The target is a SUI1 domain-containing protein, with the sequence: MVKKNGLQALGGLVYSTDSGRMCPECSQPLAECRCAEQAVPEGDGVVRVRRETKGRGGKTVTNITGVLLAADELKALGKKLKNRCGCGGSVKDGVIEIQGDKAELLCELLTAEGFKVKRAGG

The starting minibinder is: GIEVRLASEDELEITMSKSDFDLFVDAEYGNEEVYRLLEENGLTNAFATEDKNGNVVVYVPKSPTAKEVYRRIYDIVTQ

Every structure and binding effect here is computed, not measured.

Would changing the binder's threonine 49 to serine and valine 56 to isoleucine make it better?

Prediction: Probably, yes, and this variant becomes the baseline. On the binder's third strand, Ser49 rests against target Lys75 as threonine did. On the fourth, the longer Ile56 settles against target Lys92, which valine only grazed. Binder Phe47 and Tyr59 also pick up target Lys75, and binder Glu50 gains a backbone hydrogen bond with target Val91. Either change could be responsible.

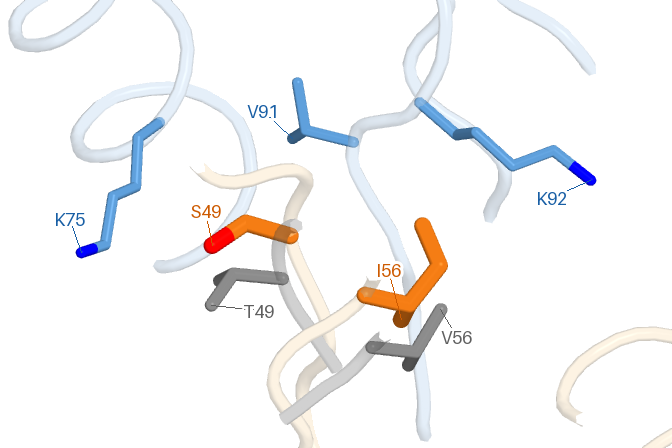
Threonine 49 to serine and valine 56 to isoleucine, with old side chains gray, new ones orange, and target Lys75, Val91 and Lys92 blue. Here and below, any dashes link polar atoms that lie close in one sampled model; the discussion ignores those that don't recur across predictions.

Should tyrosine 29 to valine, asparagine 45 to glutamine and glutamate 50 to tyrosine count as a gain-of-binding variant?

Prediction: No, it is expected to lose binding badly, and no reliable complex emerges. In the baseline, Tyr29 on the first helix lies across target Lys54, Lys59 and Val61. Binder Asn45, in a loop, meets target Lys82 and Cys87, while binder Glu50 bonds to the target's backbone. Disturbing any of these could explain the drop.

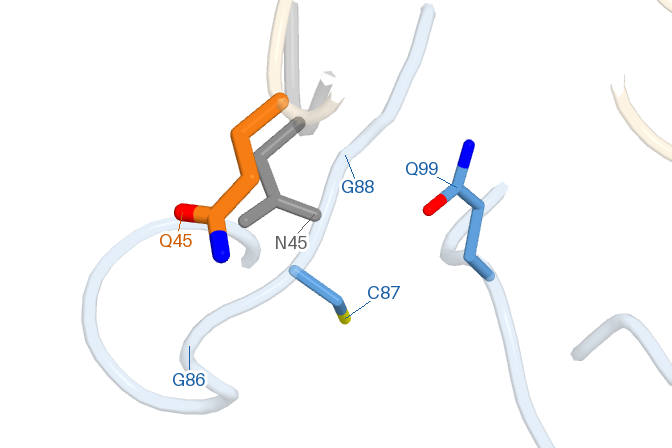
Asparagine 45 to glutamine, overlaid on the baseline pose near target Gly86, Cys87, Gly88 and Gln99.

Does the binder hold more tightly with leucine 6 to glutamate, glutamate 28 to tyrosine, alanine 46 to serine and tyrosine 59 to glutamate?

Prediction: Yes, modelled binding is tighter, and all four changes stay. Binder Glu59, on the fourth strand, trades tyrosine's contact with target Lys75 for a salt bridge to target Lys79, plausibly suiting this lysine-rich helix. Tyr28, on the binder's first helix, hydrogen bonds to target Gln99. Binder Ser46 keeps a backbone bond to target Gly89, and binder Glu6 makes no lasting contact.

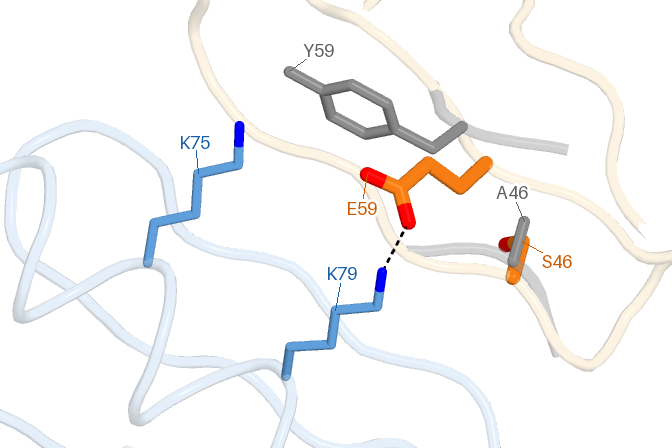
Alanine 46 to serine and tyrosine 59 to glutamate, with target Lys75 and Lys79.

Would phenylalanine 21 to glutamine and aspartate 22 to arginine improve the binder?

Prediction: Probably not; it looks far worse. Both first-helix residues hold target Lys92 in the baseline, Phe21 by packing and Asp22 by a salt bridge. Glutamine hardly reaches it, and arginine finds no steady partner. A lysine offers a greasy stem and a positive tip, and this variant seems to give up both.

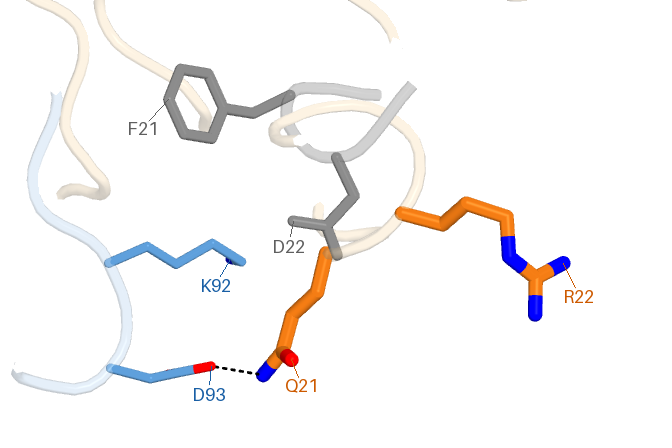
Phenylalanine 21 to glutamine and aspartate 22 to arginine near target Lys92 and Asp93, with the old binder overlaid on the new pose.

Is valine 25 to glutamate with serine 49 to tyrosine a gain-of-binding variant?

Prediction: Yes, it gains predicted binding and becomes the baseline. Val25, on the binder's first helix, only brushed target Lys54, whereas glutamate forms a salt bridge with target Lys92. That attraction may outweigh repulsion from target Glu97 nearby. Binder Tyr49 still leans on target Lys75 and may contribute too.

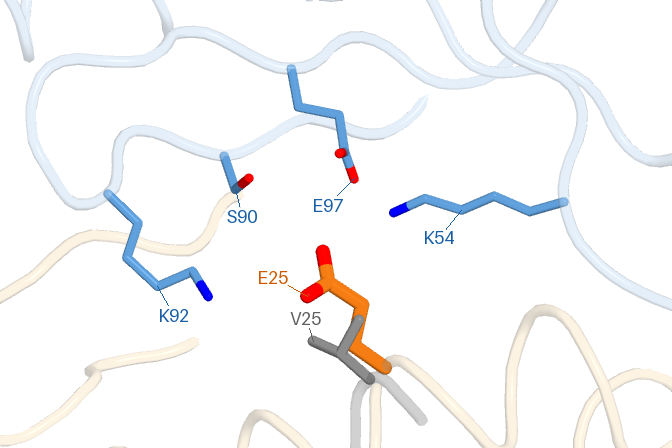
Valine 25 to glutamate among target Lys54, Ser90, Lys92 and Glu97.

Do serine 19 to arginine, phenylalanine 24 to tyrosine and glycine 30 to aspartate tighten binding?

Prediction: No, computed binding is essentially unchanged, so the baseline stands. Of these first-helix positions, only Asp30 gains a steady contact, touching target Gly55 and hydrogen bonding to the backbone of target Arg56. An added contact need not bring a benefit.

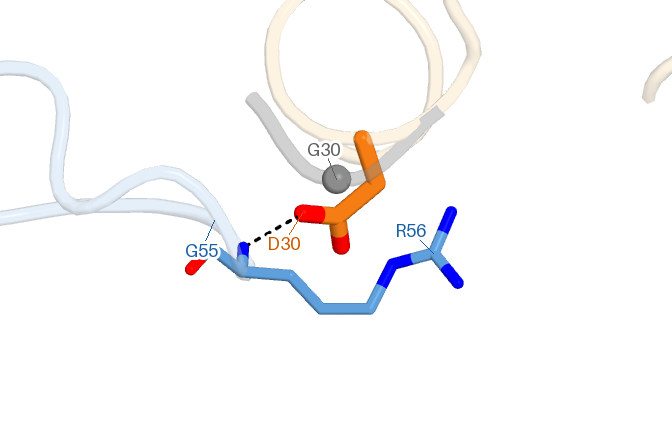
Glycine 30 to aspartate beside target Gly55 and Arg56.

Would the binder be better with glutamate 11, phenylalanine 21 and phenylalanine 47 each changed to glutamine, plus alanine 48 to aspartate?

Prediction: Probably not; it looks much worse. Phe47, on the binder's third strand, nestles between the target's helix (Lys75, Gly78, Lys79, Lys82) and strand (Gly89 to Val91). Glutamine retains only Lys79 and Lys82, making lost packing a likely contributor. Binder Asp48 preserves the backbone pairing, Gln21 hydrogen bonds to target Lys92 instead of packing, and binder position 11 loses only a faint contact.

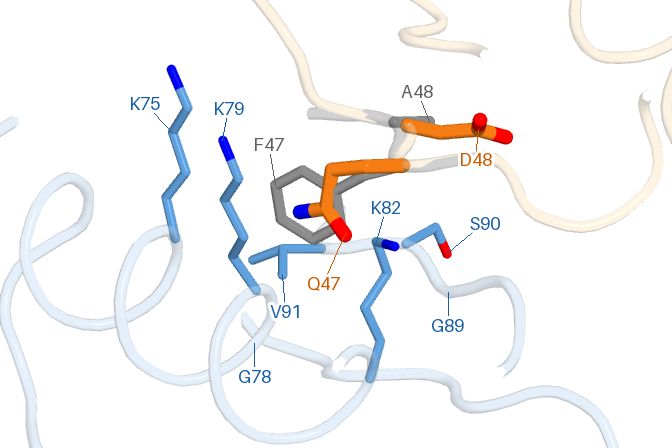
Phenylalanine 47 to glutamine and alanine 48 to aspartate, with target Lys75, Gly78, Lys79, Lys82 and Gly89 to Val91.

Should tyrosine 29 to methionine with asparagine 45 to serine be considered a gain in binding?

Prediction: No, a large loss is predicted. Binder Met29 still reaches target Lys54 and Lys59 but misses Val61, suggesting that a flexible chain covers this patch less well than a ring. Binder Ser45 hydrogen bonds to target Lys82 and Cys87 but lacks asparagine's packing against the cysteine, which may also matter.

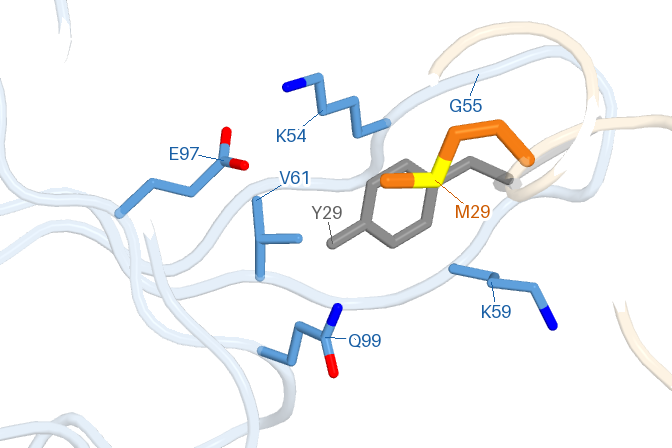
Tyrosine 29 to methionine, facing target Lys54, Lys59 and Val61.

Is binding tighter with glutamate 11 to valine, asparagine 45 to isoleucine, glutamate 50 to arginine and glutamate 59 to lysine?

Prediction: No; it is expected to be far weaker, with no trustworthy structure to inspect. Binder Lys59 would put a positive charge where glutamate paired with target Lys79, and isoleucine cannot make asparagine's side-chain hydrogen bond to target Lys82. Stripping acids from a binder that faces so many lysines probably hurts.

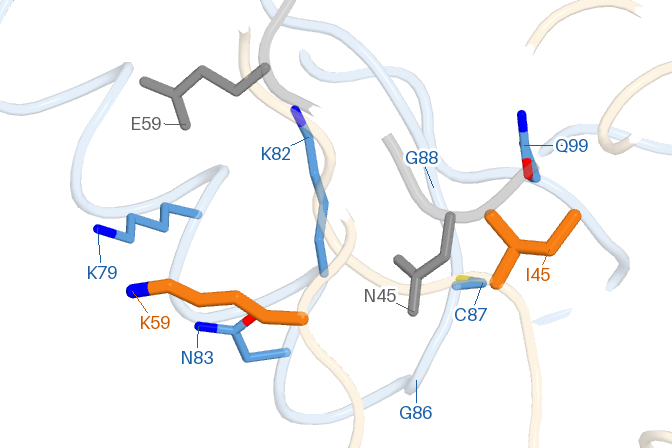
Asparagine 45 to isoleucine and glutamate 59 to lysine, near target Lys79, Lys82 and Cys87.

Would tyrosine 28 to threonine and alanine 48 to arginine make a better binder?

Prediction: Probably not; it looks worse. Arg48, on the binder's third strand, keeps its backbone bonds to target Gly89 and Val91 and adds a salt bridge to target Glu97. Binder Thr28, however, loses tyrosine's hold on target Gln99. That loss may dominate, or the bulky arginine may carry its own cost.

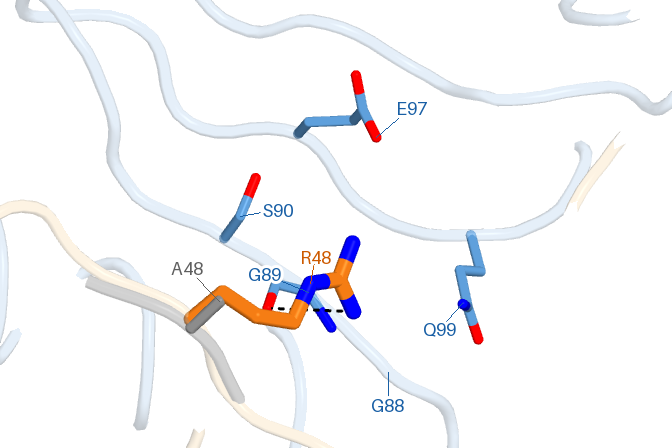
Alanine 48 to arginine, with target Gly89, Ser90 and Glu97.

Does a variant with lysine 18 to arginine, threonine 44 to tyrosine, phenylalanine 47 to serine and tyrosine 49 to tryptophan gain binding?

Prediction: No, modelled binding falls sharply, and the binder cannot be placed with confidence. Serine is probably too small to fill the space Phe47 occupies between the target's helix and strand, though the other changes could share the blame.

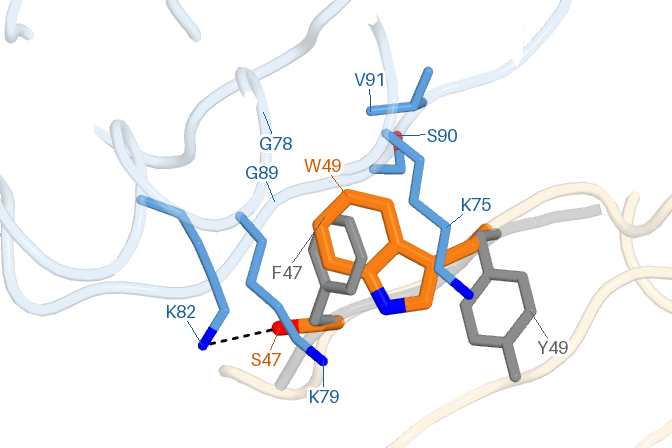
Phenylalanine 47 to serine and tyrosine 49 to tryptophan, near target Lys75, Lys79, Lys82 and Val91.

Do lysine 18 to arginine, tyrosine 49 to serine and arginine 72 to isoleucine give tighter binding than the baseline?

Prediction: Yes, tighter binding is predicted, and all three carry forward. Arg18, on the binder's first helix, keeps lysine's salt bridge to target Asp93 and its packing against target Lys92, despite the like charge. Binder Glu50 now touches that lysine too. Binder Ser49 still meets target Lys75, and Ile72, on the binder's third helix, has no steady contact. These small shifts don't clearly explain the gain.

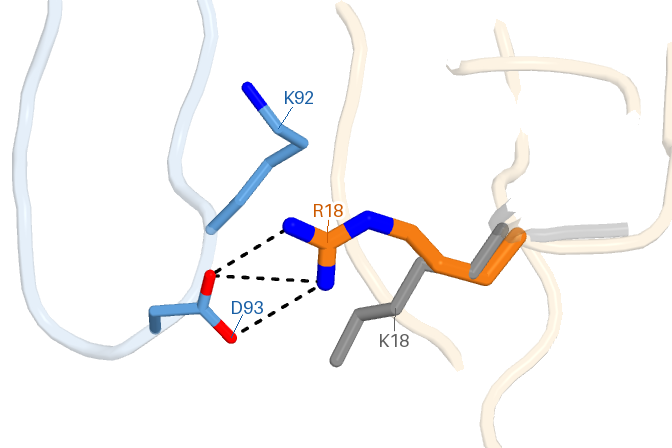
Lysine 18 to arginine beside target Lys92 and Asp93.

Would tyrosine 35 to valine and glutamate 59 to aspartate help the binder?

Prediction: Probably not; it looks far worse. Tyr35, on the binder's second helix, lies against target Lys59, which valine scarcely reaches. Binder Asp59 keeps the salt bridge to target Lys79, but binder Thr44 loses its backbone bond to target Gln99. Shortening either side chain may unsettle the fit.

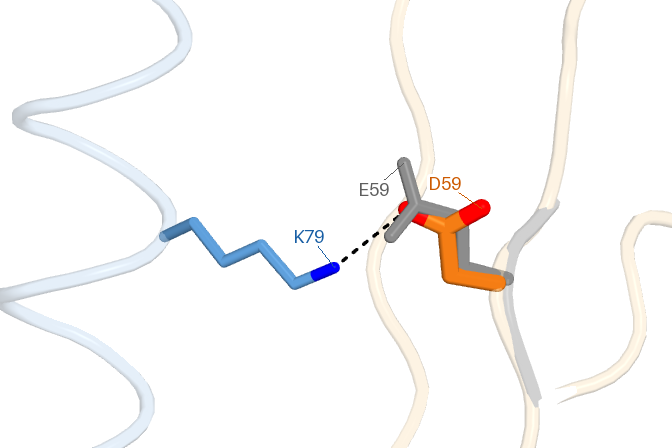
Glutamate 59 to aspartate, with target Lys79.

Should arginine 18 to isoleucine, tyrosine 29 to isoleucine, serine 49 to threonine and glutamate 59 to tyrosine count as a gain in binding?

Prediction: No, a heavy loss is expected, and no dependable pose appears. The new side chains cannot form the baseline's salt bridges to target Asp93 and Lys79, and the ring covering target Val61 is gone. Any of these losses could contribute.

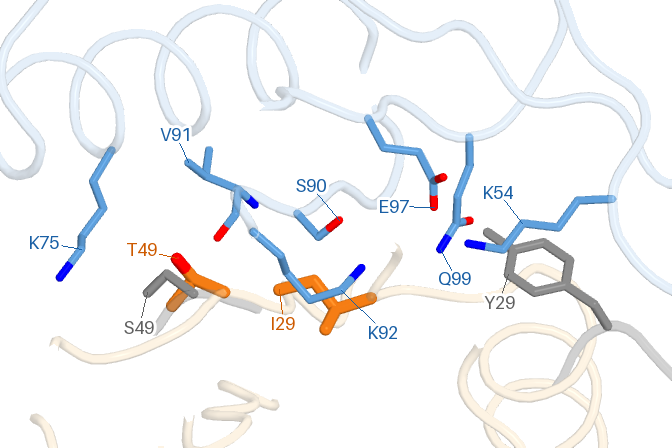
Tyrosine 29 to isoleucine and serine 49 to threonine, overlaid on the baseline pose with target Lys54, Lys75 and Val91.

Does the binder grip more tightly with glutamate 32 to aspartate and serine 49 to threonine?

Prediction: No, computed binding is about the same, and neither change is kept. On the binder's second helix, the shorter Asp32 loses a salt bridge to target Lys59, suggesting that this pairing is dispensable. Binder Thr49 stays against target Lys75, although binder Phe47 slips off it.

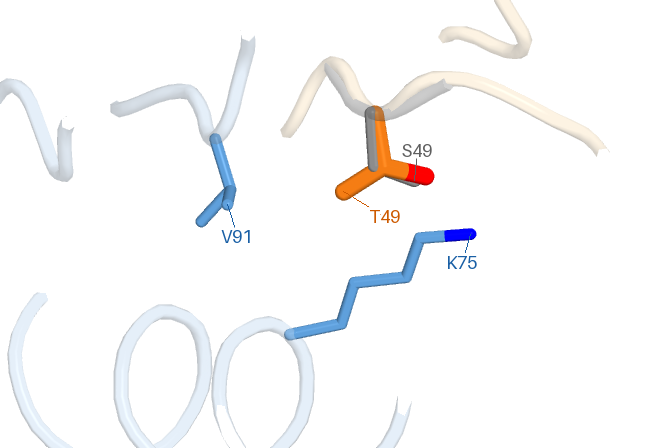
Serine 49 to threonine near target Lys75 and Val91.

Would tyrosine 29 to phenylalanine and asparagine 53 to aspartate make the binder better?

Prediction: Probably not; it looks unchanged, so the baseline stays. Binder Phe29 covers target Lys54, Lys59 and Val61 as tyrosine does, adding a backbone bond to target Gly57. Binder position 53, in a loop, makes no lasting contact either way. The ring at 29 appears to matter more than its hydroxyl.

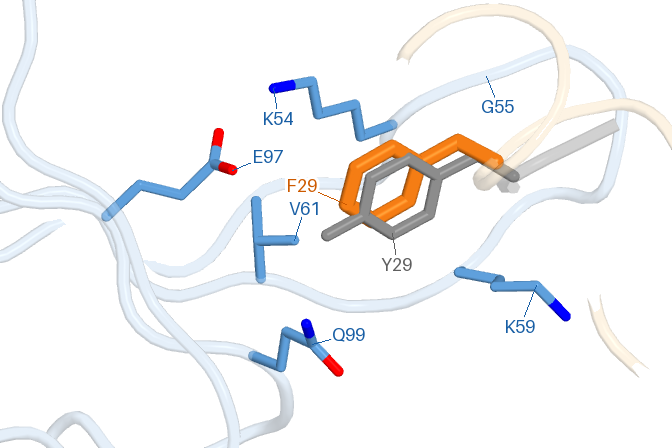
Tyrosine 29 to phenylalanine against target Lys54, Lys59 and Val61.

The best design, predicted to bind far better than the start, carries Glu6, Arg18, Glu25, Tyr28, Ser46, Ser49, Ile56, Glu59 and Ile72: GIEVREASEDELEITMSRSDFDLFEDAYYGNEEVYRLLEENGLTNSFASEDKNGNIVVEVPKSPTAKEVYRIIYDIVTQ

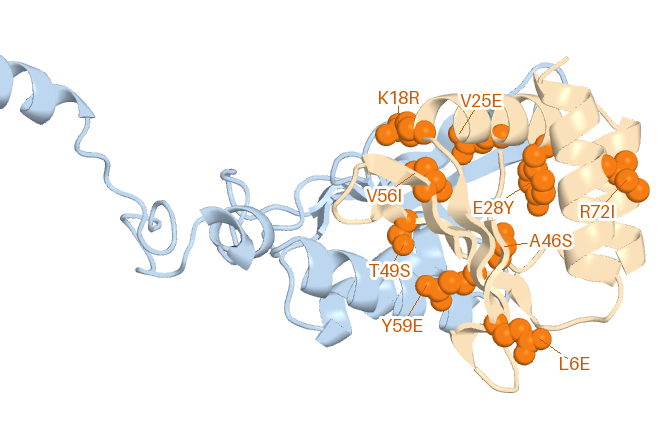
The final complex, with the target pale blue, the binder pale orange and side chains that differ from the start as orange spheres.

The predictions favor a binder that pairs its backbone at positions 46 and 48 with target Gly89 and Val91, then surrounds that pairing with aromatic rings. Binder Phe47 sits between the target's helix and strand, and tyrosine or phenylalanine at 29 covers target Val61 and its neighboring lysines. Binder Phe21, Tyr28 and Tyr35 meet target Lys92, Gln99 and Lys59, respectively.

Around these, the favored binder has glutamates at 25 and 59 for the target's lysines, a positive residue at 18 for target Asp93, asparagine at 45 for target Lys82 and Cys87, and isoleucine at 56 against target Lys92. Position 49 is forgiving, accepting serine, threonine or tyrosine. Because changes came in groups, individual roles remain inferences, but the predictions argue against replacing those key rings with nonaromatic side chains or turning lysine-facing acids positive.